# A nanobody against an actinomycete acyl carrier protein

The binder covers a mostly helical surface of an acyl carrier protein from Actinomycetes. Exposed leucine and isoleucine side chains make one end greasy, a small alanine leaves room in the middle, and glutamates and lysines cluster where the helix gives way to a loop.

Target sequence: MTQVMSNRMNELREVVAEVLEVEPEEITETSHFVDDHDADSLRAIEILARLEKMYKIEIPQTELPKMENLRAVHDVVKQYAGWQD

Starting nanobody: EVQVVESGGGLVQPGGSLRLSCAASGFSSSFYILLMAWYRQAPGNQHERVAIIDERGRSLYRDSVKGRFTISRDNAKNTGYLQMNSLKSEDTAVYYCATYLIFSRDWSELYEYWGQGTQVTVSS

The predicted pose of the binder on its target:
């Protein structure tokens, strides 16, 4: 069952899918990048760098361990971009 | 035309060191390098990402090289480096530099350029 997602969640999904070299439809909010999509851990810095440019924010490297799935990426970006959902 | 050129490979004994360089050129000042990464490929294997560094100097490493390899970059020269210490036979591979360029006013497109590779051979 596909969750209905906000415009911002869809933007994050597209970036993550491009970095992980998978189709956006393969990524759910909770699917684990490493375990479910065969990502290596080095792709996390690529995701981080792209999101910082997209939203014009700076995210501390210490947040990288949290960014294991799309929901966690959303929550980190929300915190640093000041999103009011 | 954008060019990416690796250098510094060679033959070294186990426990030895090599320093690889990656020089990027051929693009206007409207572009800059967001990310530089080193990949390697041994015969019969897929490419594997070894290390990556962003424009702020943040870096990550594959577990098998962590503590032995150090990635760095000189943004003014559009050049990246991979210092490889305590080399092991399993580090034998062709090493490729990948650069990811972004247009300074429009981040939405990221342009990927690869070098031709430089051979690293670790053998007694």
């Amino acid at each position: 069952m596909t969750q209905v997602m906000s415009n911002r969640m869809n933007e994050l999904r597209e970036v993550v899918a491009e970095v992980l070299e998978v189709e956006p439809e393969e990524i759910t909010e909770t699917s684990h990048f490493v375990d479910d999509h065969d990502a290596d851990s080095l792709r996390a810095i690529e995701i981080l760098a792209r999101l910082e440019k997209m939203y014009k924010i700076e995210i501390p490297q210490t947040e990288l361990p949290k960014m294991e799935n799309l929901r966690a990426v959303h929550d980190v970006v929300k915190q640093y971009a000041g999103w009011q959902d | 035309e954008v060019q990416v050129v690796e250098s510094g490979g060679g033959l070294v004994q186990p426990g030895g060191s090599l320093r690889l360089s990656c020089a990027a050129s051929g693009f206007s000042s409207s572009f800059y390098i967001l990310l530089m990464a080193w990949y390697r490929q041994a015969p019969g294997n897929q490419h594997e990402r070894v290390a990556i560094i962003d424009e702020r100097g943040r870096s990550l490493y594959r577990d098998s090289v962590k503590g032995r390899f150090t990635i760095s970059r000189d943004n003014a020269k559009n050049t990246g480096y991979l210092q490889m210490n305590s080399l092991k036979s399993e580090d034998t591979a062709v090493y490729y530099c990948a650069t990811y360029l972004i247009f300074s006013r429009d981040w939405s497109e990221l342009y990927e350029y690869w070098g031709q590779g430089t051979q690293v051979t670790v053998s007694s």

All structures and binding effects here come from computation, not experiment. Residues are numbered sequentially along each chain, not by an antibody scheme. Substitutions are always in the binder, and each mutant is made from and compared with the template, the best design so far.

## The loops along the helix

What happens with Y61H+W107E, in CDR2 and CDR3? The mutant ranks better and becomes the template. Trp107 lay against the target's Arg50, Lys53 and Met54, whereas Glu107 touches only Lys53, against which binder Tyr32 stops packing. His61, like the tyrosine, only grazes target Leu42. An acid may suit the basic patch, though neither substitution is tested alone.

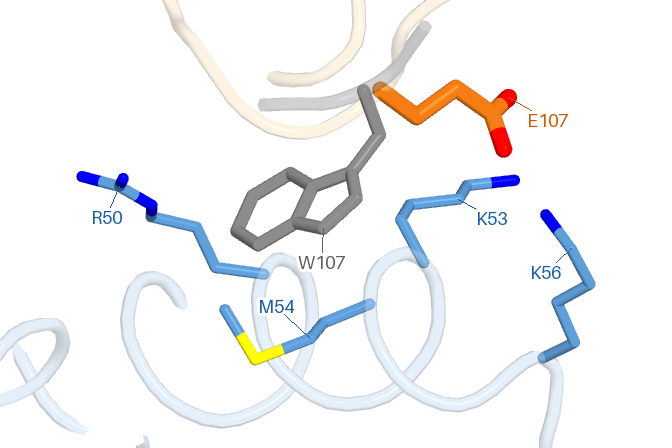
W107E beside target Arg50, Lys53, Met54 and Lys56, with the old side chain gray, the new one orange and target residues blue. In every panel, a dashed line is a polar contact in that particular model; the text goes by what most predictions agree on, which may be fewer bonds.

How does E55F+R56Q+E107D fare? It ranks far worse, and no reliable complex emerges. In CDR2, Glu55 formed a salt bridge with target Lys53, and Arg56 with target Glu52 and Glu58. Neutral replacements cannot keep those bridges, a plausible cost, while Asp107 has less reach than glutamate.

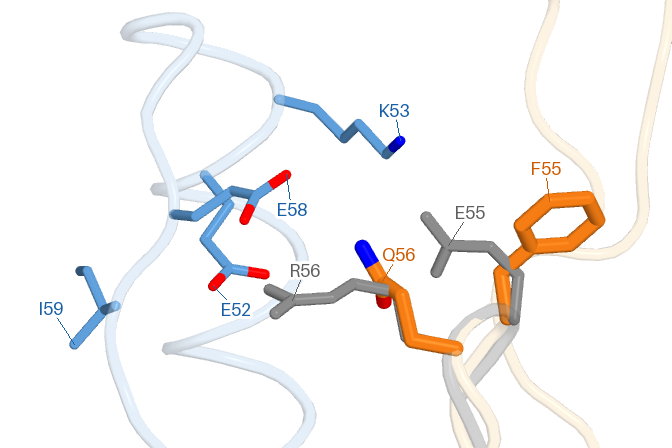
R56Q and E55F overlaid on the template's pose, near target Glu52, Lys53 and Glu58.

What does L35Y+I52M+D54V do across CDR1 and CDR2? Predicted binding is much weaker. Tyr35 keeps leucine's contact with target Glu46, adds a hydrogen bond to it and reaches Ala49. Met52 adds target Glu46 to Leu42 and Ile45, and Val54 trades an acid near target Glu52 for packing against Ile45 and Ala49. Although binder Arg58 leaves target Leu48, these mostly attractive changes do not explain the result.

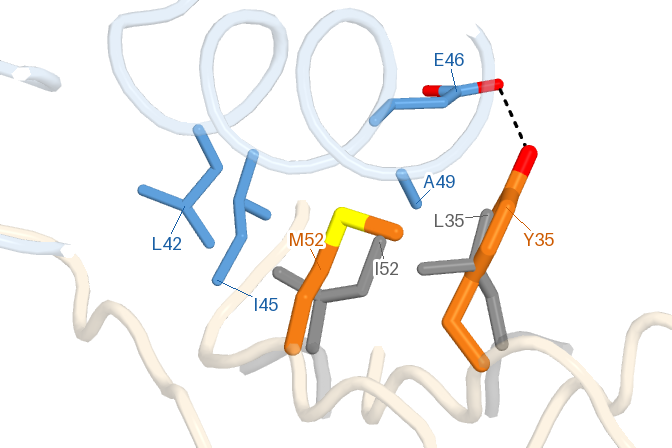
I52M and L35Y with target Leu42, Ile45, Glu46 and Ala49.

And E55Y+R56K+L60E, all in CDR2? The calculation favors this mutant, which becomes the template. Tyr55 exchanges the salt bridge to target Lys53 for contact with Ala49 and a hydrogen bond to Glu52. Binder Lys56 preserves the bridges to target Glu52 and Glu58. Glu60 loses leucine's contact with target Leu64, keeps Leu42 and Ile45, and hydrogen-bonds to Ser41.

Binder Leu35 and Asp54 also settle against target Ala49, while binder Ser59 and Glu107 lose contacts. Closer coverage of the middle of the helix may account for the gain.

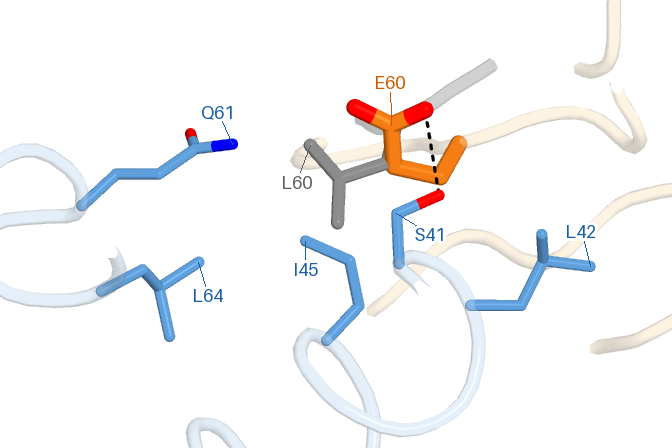
L60E among target Ser41, Leu42, Ile45, Gln61 and Leu64.

## The rim and the middle of the site

What follows from S59G+R105K+D106P? The predicted effect is strongly negative, with no dependable placement of the binder. Ser59 and Asp106 only brushed the target, and Arg105 bonded to target Lys53 through the backbone. Glycine loosens a backbone and proline restricts it, so altered loop shape is a possible cause.

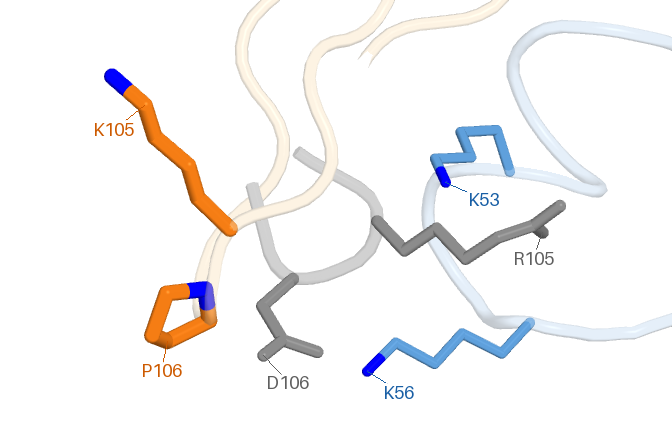
R105K and D106P superimposed on the template's pose, beside target Lys53 and Lys56.

Where does L34H+S59A+E60L rank? Far worse, and its position on the target is uncertain. Leu34 in CDR1 rested against target Ala49, Arg50 and Lys53, where a polar ring may fit poorly. Leu60 cannot keep glutamate's hydrogen bond to target Ser41, while Ser59 had little contact to lose.

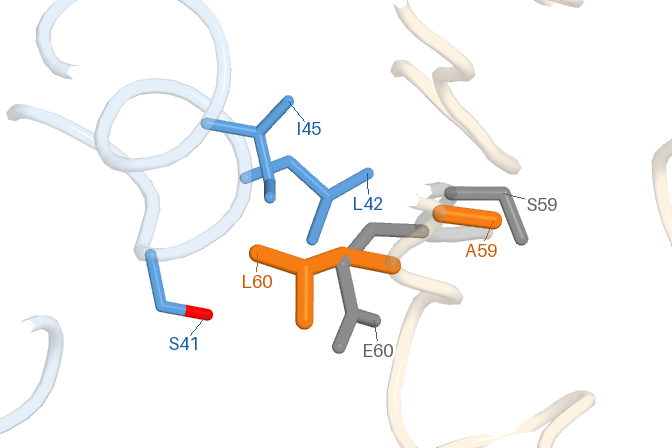
E60L and S59A near target Ser41, Leu42 and Ile45.

Is Y55R+R105D expected to help or hurt? It is expected to hurt. Arg55 finds no lasting contact where tyrosine engaged target Ala49 and Glu52, and neighboring binder Asp54 loses its packing. Asp105 retains the backbone hydrogen bond to target Lys53, which gains a bond from binder Phe103 and loses that from Tyr32. Losing the ring at 55 seems the likelier cause.

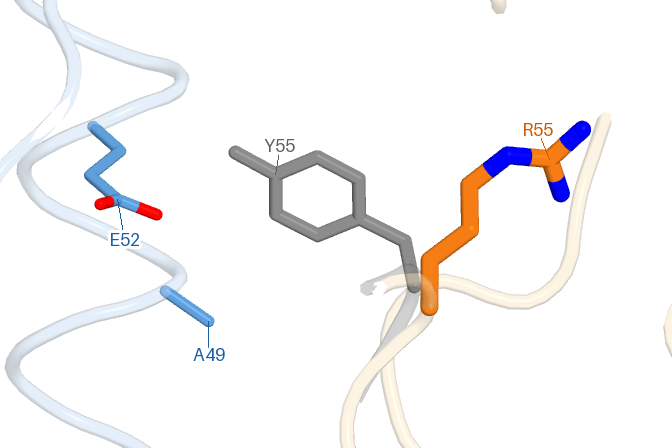
Y55R beside target Ala49 and Glu52.

What about L34I+I52T+I102L, spread over all three CDRs? The calculation strongly disfavors it and cannot settle on a complex. Leu34 and Ile102 both touched target Lys53, and Ile52 covered target Leu42, Ile45 and Glu46. Moving a side chain's branch point may spoil a close fit, and threonine brings a hydroxyl to a largely greasy patch.

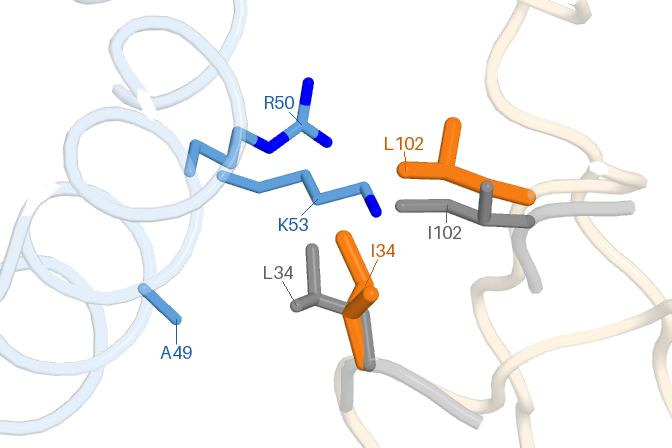
L34I and I102L placed on the template's pose, with target Ala49, Arg50 and Lys53.

How does Y32D+L34E+R58M compare? Its predicted binding is far weaker. The new CDR1 acids give up the contacts that Tyr32 and Leu34 made with target Lys53. In CDR2, Met58 lies against target Ile45, Leu48, Gln61 and Leu64, but lacks arginine's salt bridge to Glu52 and hydrogen bond to the Ile59 backbone. Binder Asp54 and Tyr55 lose contacts too. The added greasy contact apparently cannot compensate.

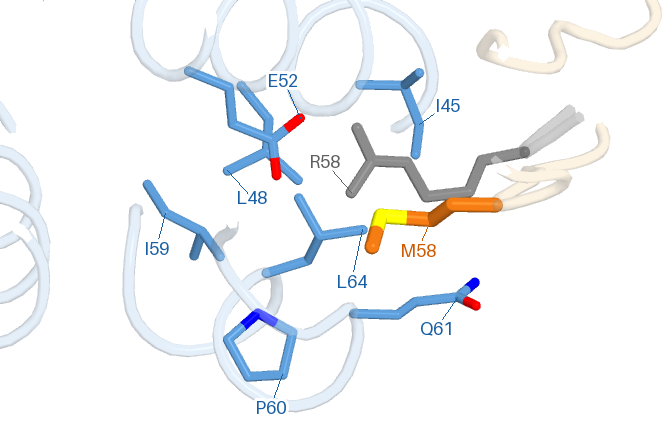
R58M among target Ile45, Leu48, Glu52, Ile59, Gln61 and Leu64.

What is the effect of I52L+Y100V? The mutant ranks worse. Leu52 keeps target Leu42 and Ile45 but loses Glu46, and Val100 in CDR3 drops tyrosine's faint contact with target Arg50. Binder Leu34 and Leu35 both leave target Ala49, suggesting a looser central fit despite a new salt bridge from binder Glu107 to target Lys53.

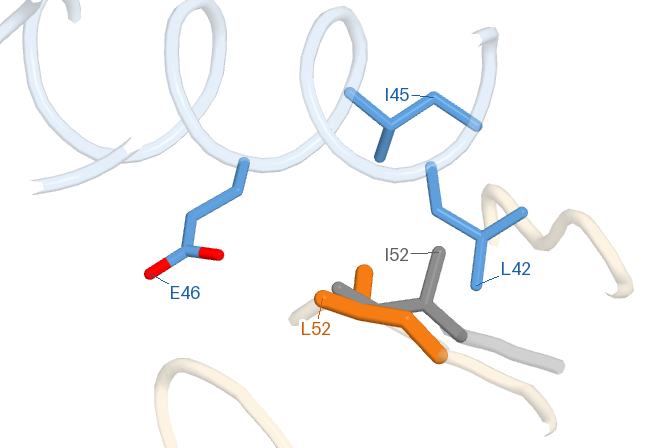
I52L with target Leu42, Ile45 and Glu46.

How does the calculation treat Y32F+D54G? It is heavily disfavored, leaving no trustworthy model of the interface. Phe32 lacks the hydroxyl for tyrosine's hydrogen bond to target Lys53, and Gly54 removes a side chain that lay against target Ile45 and Ala49. A gap there, or a floppier CDR2, could be responsible.

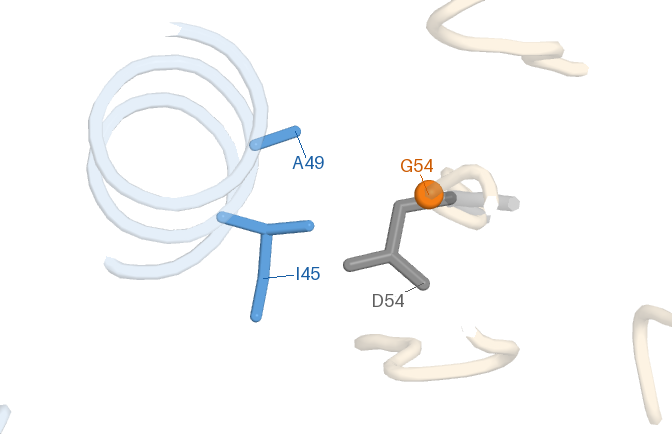
D54G beside target Ile45 and Ala49.

## The two ends of the helix

What comes of E60K+E107R? The predicted effect is large and negative, and the binding arrangement is unresolved. Glu60 was hydrogen-bonded to target Ser41, and Glu107 sat at the edge of target Lys53. Reversing both charges may invite repulsion, since the target has Arg43 near one end of this helix and lysines at the other.

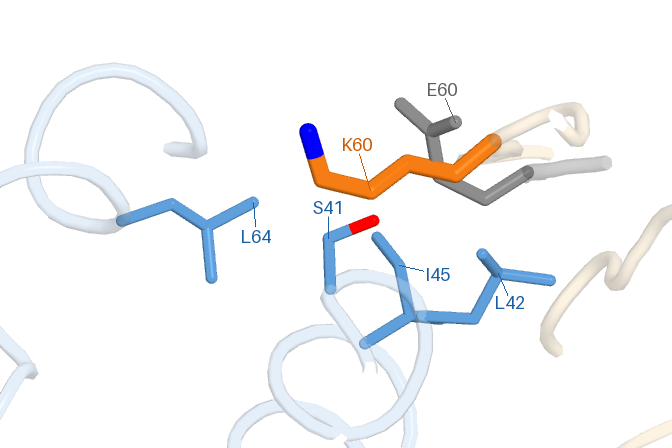
E60K near target Ser41, Leu42, Ile45 and Leu64.

And L34W+E60K+H61G? This ranks far worse, with no convincing fit to the target. Tryptophan may be too large for leucine's place over target Ala49, Arg50 and Lys53. Lysine again replaces the partner of target Ser41, and Gly61 removes a light touch on target Leu42. Their separate costs are unknown.

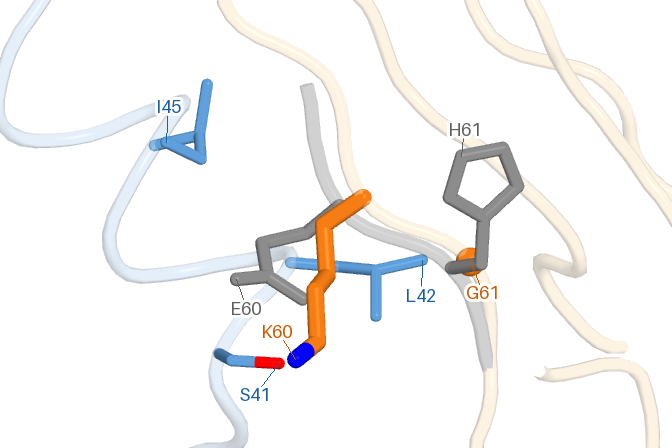
E60K and H61G overlaid on the template's pose, by target Ser41, Leu42 and Ile45.

What does Y32M+E60A+Y100T do? Predicted binding is stronger, and this mutant becomes the template. Met32 stays against target Lys53 without tyrosine's hydrogen bond. Ala60 touches target Ser41 and Leu42, giving up the bond to Ser41 and the contact with Ile45. Thr100 has no steady partner where tyrosine skimmed target Arg50. These losses do not explain the gain, but they suggest that those hydrogen bonds are dispensable.

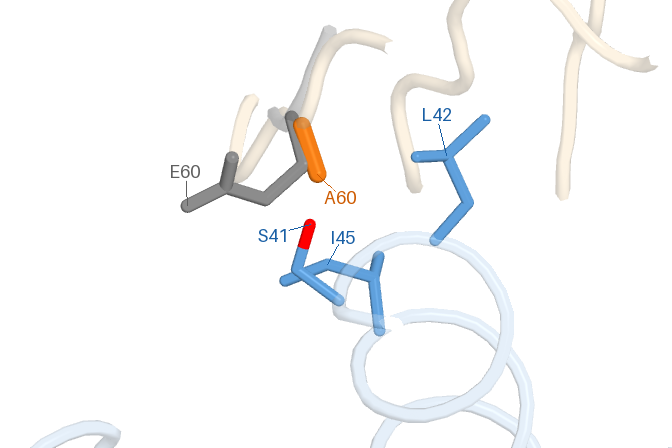
E60A with target Ser41, Leu42 and Ile45.

How does Y55E+A60L, which restores two starting residues, fare? It ranks worse. Glu55 bridges to target Lys53 but places its charge near Glu52, to which tyrosine hydrogen-bonded. Leu60 reaches target Ile45 in place of Ser41. Framework Arg49 gains a bridge to target Asp40, while binder Met32 and Asp54 lose contact with target Lys53 and Ala49, respectively. Repulsion and poorer central packing may outweigh the new bridges.

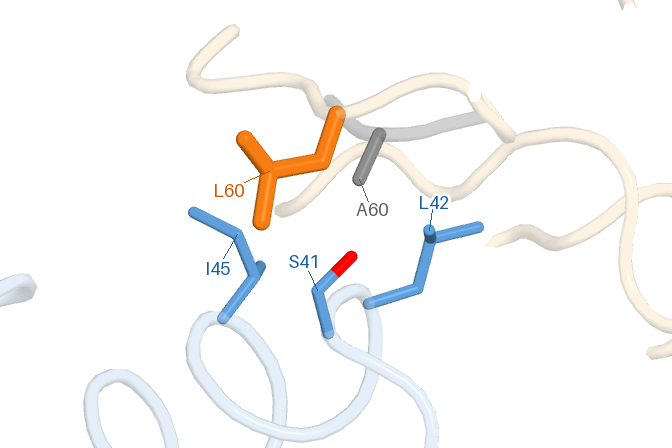
A60L beside target Ser41, Leu42 and Ile45.

## CDR2 around the target's Glu52

Should D54K+Y55R help or hurt? It is expected to hurt greatly, and the binder cannot be placed with confidence. Positive charges might seem suited to target Glu52, but Asp54 and Tyr55 together covered target Ile45, Ala49 and Lys53. Long cationic side chains may fit that surface badly and repel the lysine.

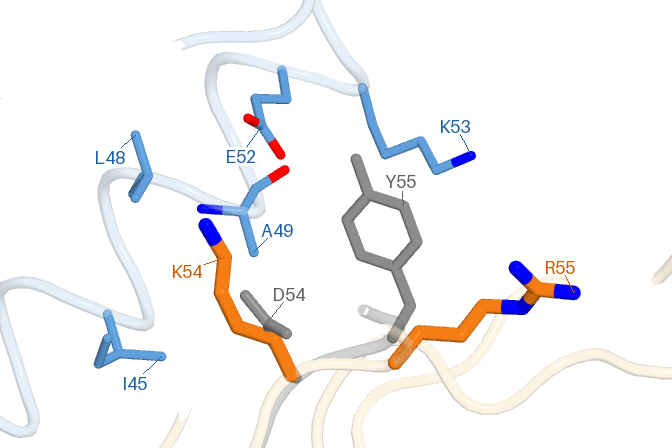
D54K and Y55R set on the template's pose, near target Ile45, Ala49, Glu52 and Lys53.

Where does R58L+A60W+E107W land? It is strongly disfavored by the calculation, which yields no credible complex. Leu58 cannot reproduce arginine's polar bonds to target Glu52 and Ile59. Trp107 forfeits the salt bridges that Glu107 makes in this template with target Lys53 and Lys56, and Trp60 may crowd target Ser41 and Leu42.

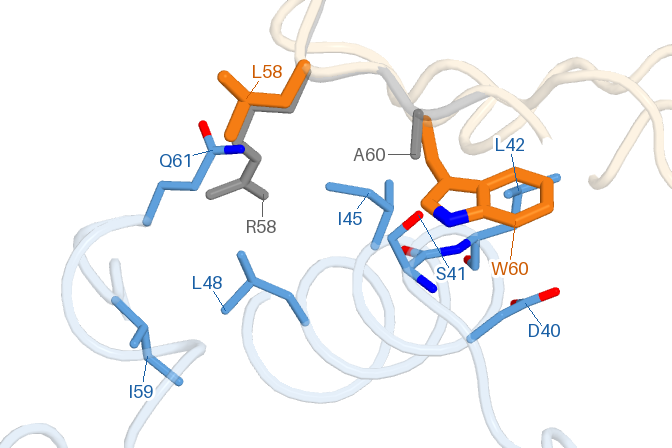
A60W and R58L superimposed on the template's pose, with target Ser41, Leu42, Leu48, Ile59 and Gln61.

What happens with Y55F+R58S+S59G? Predicted binding is much weaker, and the geometry is uncertain. Both the Tyr55 hydroxyl and the Arg58 charge engaged target Glu52, so removing them probably undermines that anchor. Gly59 replaces a serine that scarcely met target Ile45 and may loosen the loop.

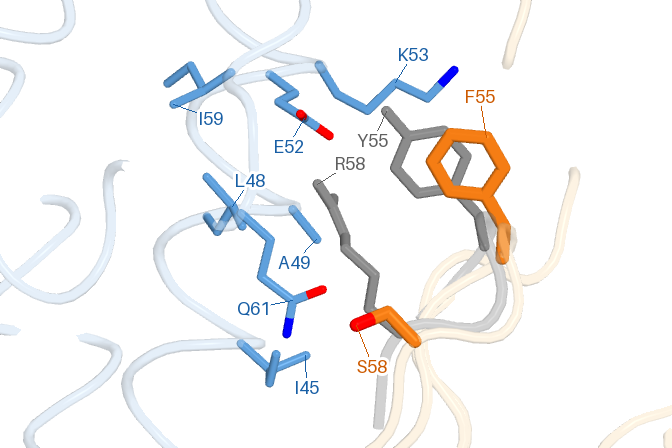
R58S and Y55F overlaid on the template's pose, near target Leu48, Ala49, Glu52 and Ile59.

How does R58H+H61D+E107I rank? Far worse, with the binder modelled in a different pose. His58 keeps none of arginine's contacts, and Asp61 has no stable partner. Ile107 lies against target Ser41 and Leu64, away from the lysines that glutamate paired with. Losing these charged anchors may let the binder shift.

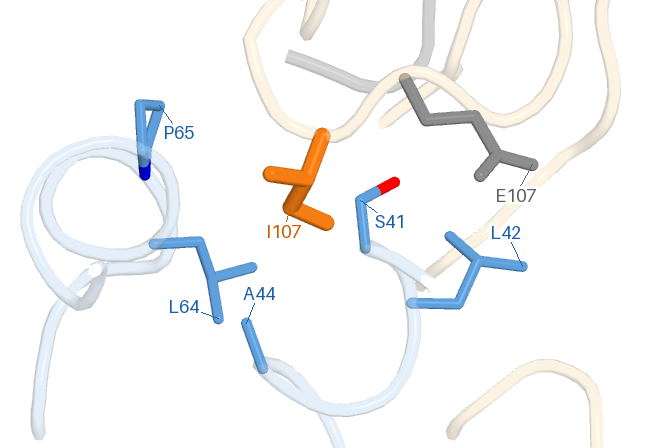
E107I with the old binder laid onto the new pose, near target Ser41, Leu42 and Leu64.

## What this surface asks of a binder

The best design is the template produced by Y32M+E60A+Y100T. In full it carries Y32M+E55Y+R56K+L60A+Y61H+Y100T+W107E. It ranks far better than the start, and its interface is predicted with confidence.

Final sequence: EVQVVESGGGLVQPGGSLRLSCAASGFSSSFMILLMAWYRQAPGNQHERVAIIDYKGRSAHRDSVKGRFTISRDNAKNTGYLQMNSLKSEDTAVYYCATTLIFSRDESELYEYWGQGTQVTVSS

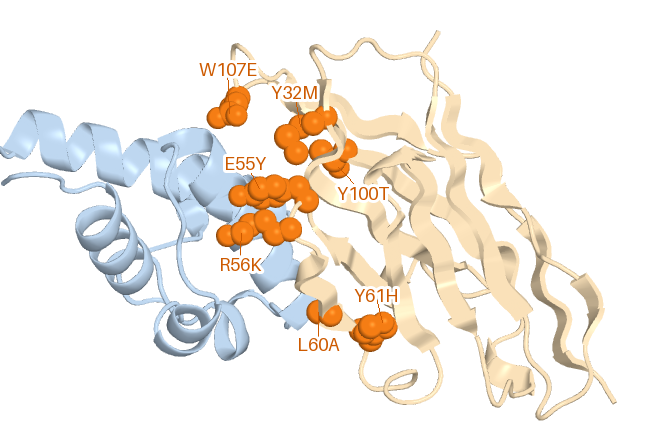
The whole final complex, with the target pale blue, the binder pale orange and side chains that differ from the start as orange spheres.

Because every mutant combines substitutions, preferences at single positions are inferences. The predictions favor a CDR2 that surrounds target Glu52 with complementary groups: a hydroxyl-bearing ring at 55, a positive charge at 56 and arginine at 58, which also holds the target's Ile59 backbone. They favor aliphatic side chains along the helix, with binder Leu34, Leu35 and Ile52 retained, and glutamate at 107 facing target Lys53 and Lys56.

Binder Asp54 is best kept against target Ile45 and Ala49. Alanine suffices at binder position 60, and methionine at 32 can lie against target Lys53 without a hydrogen bond. The predictions disfavor combinations that replace binder Leu34, Ile52 or Arg58, put positive charge at 54, 55, 60 or 107, or introduce glycine or proline into the binding loops.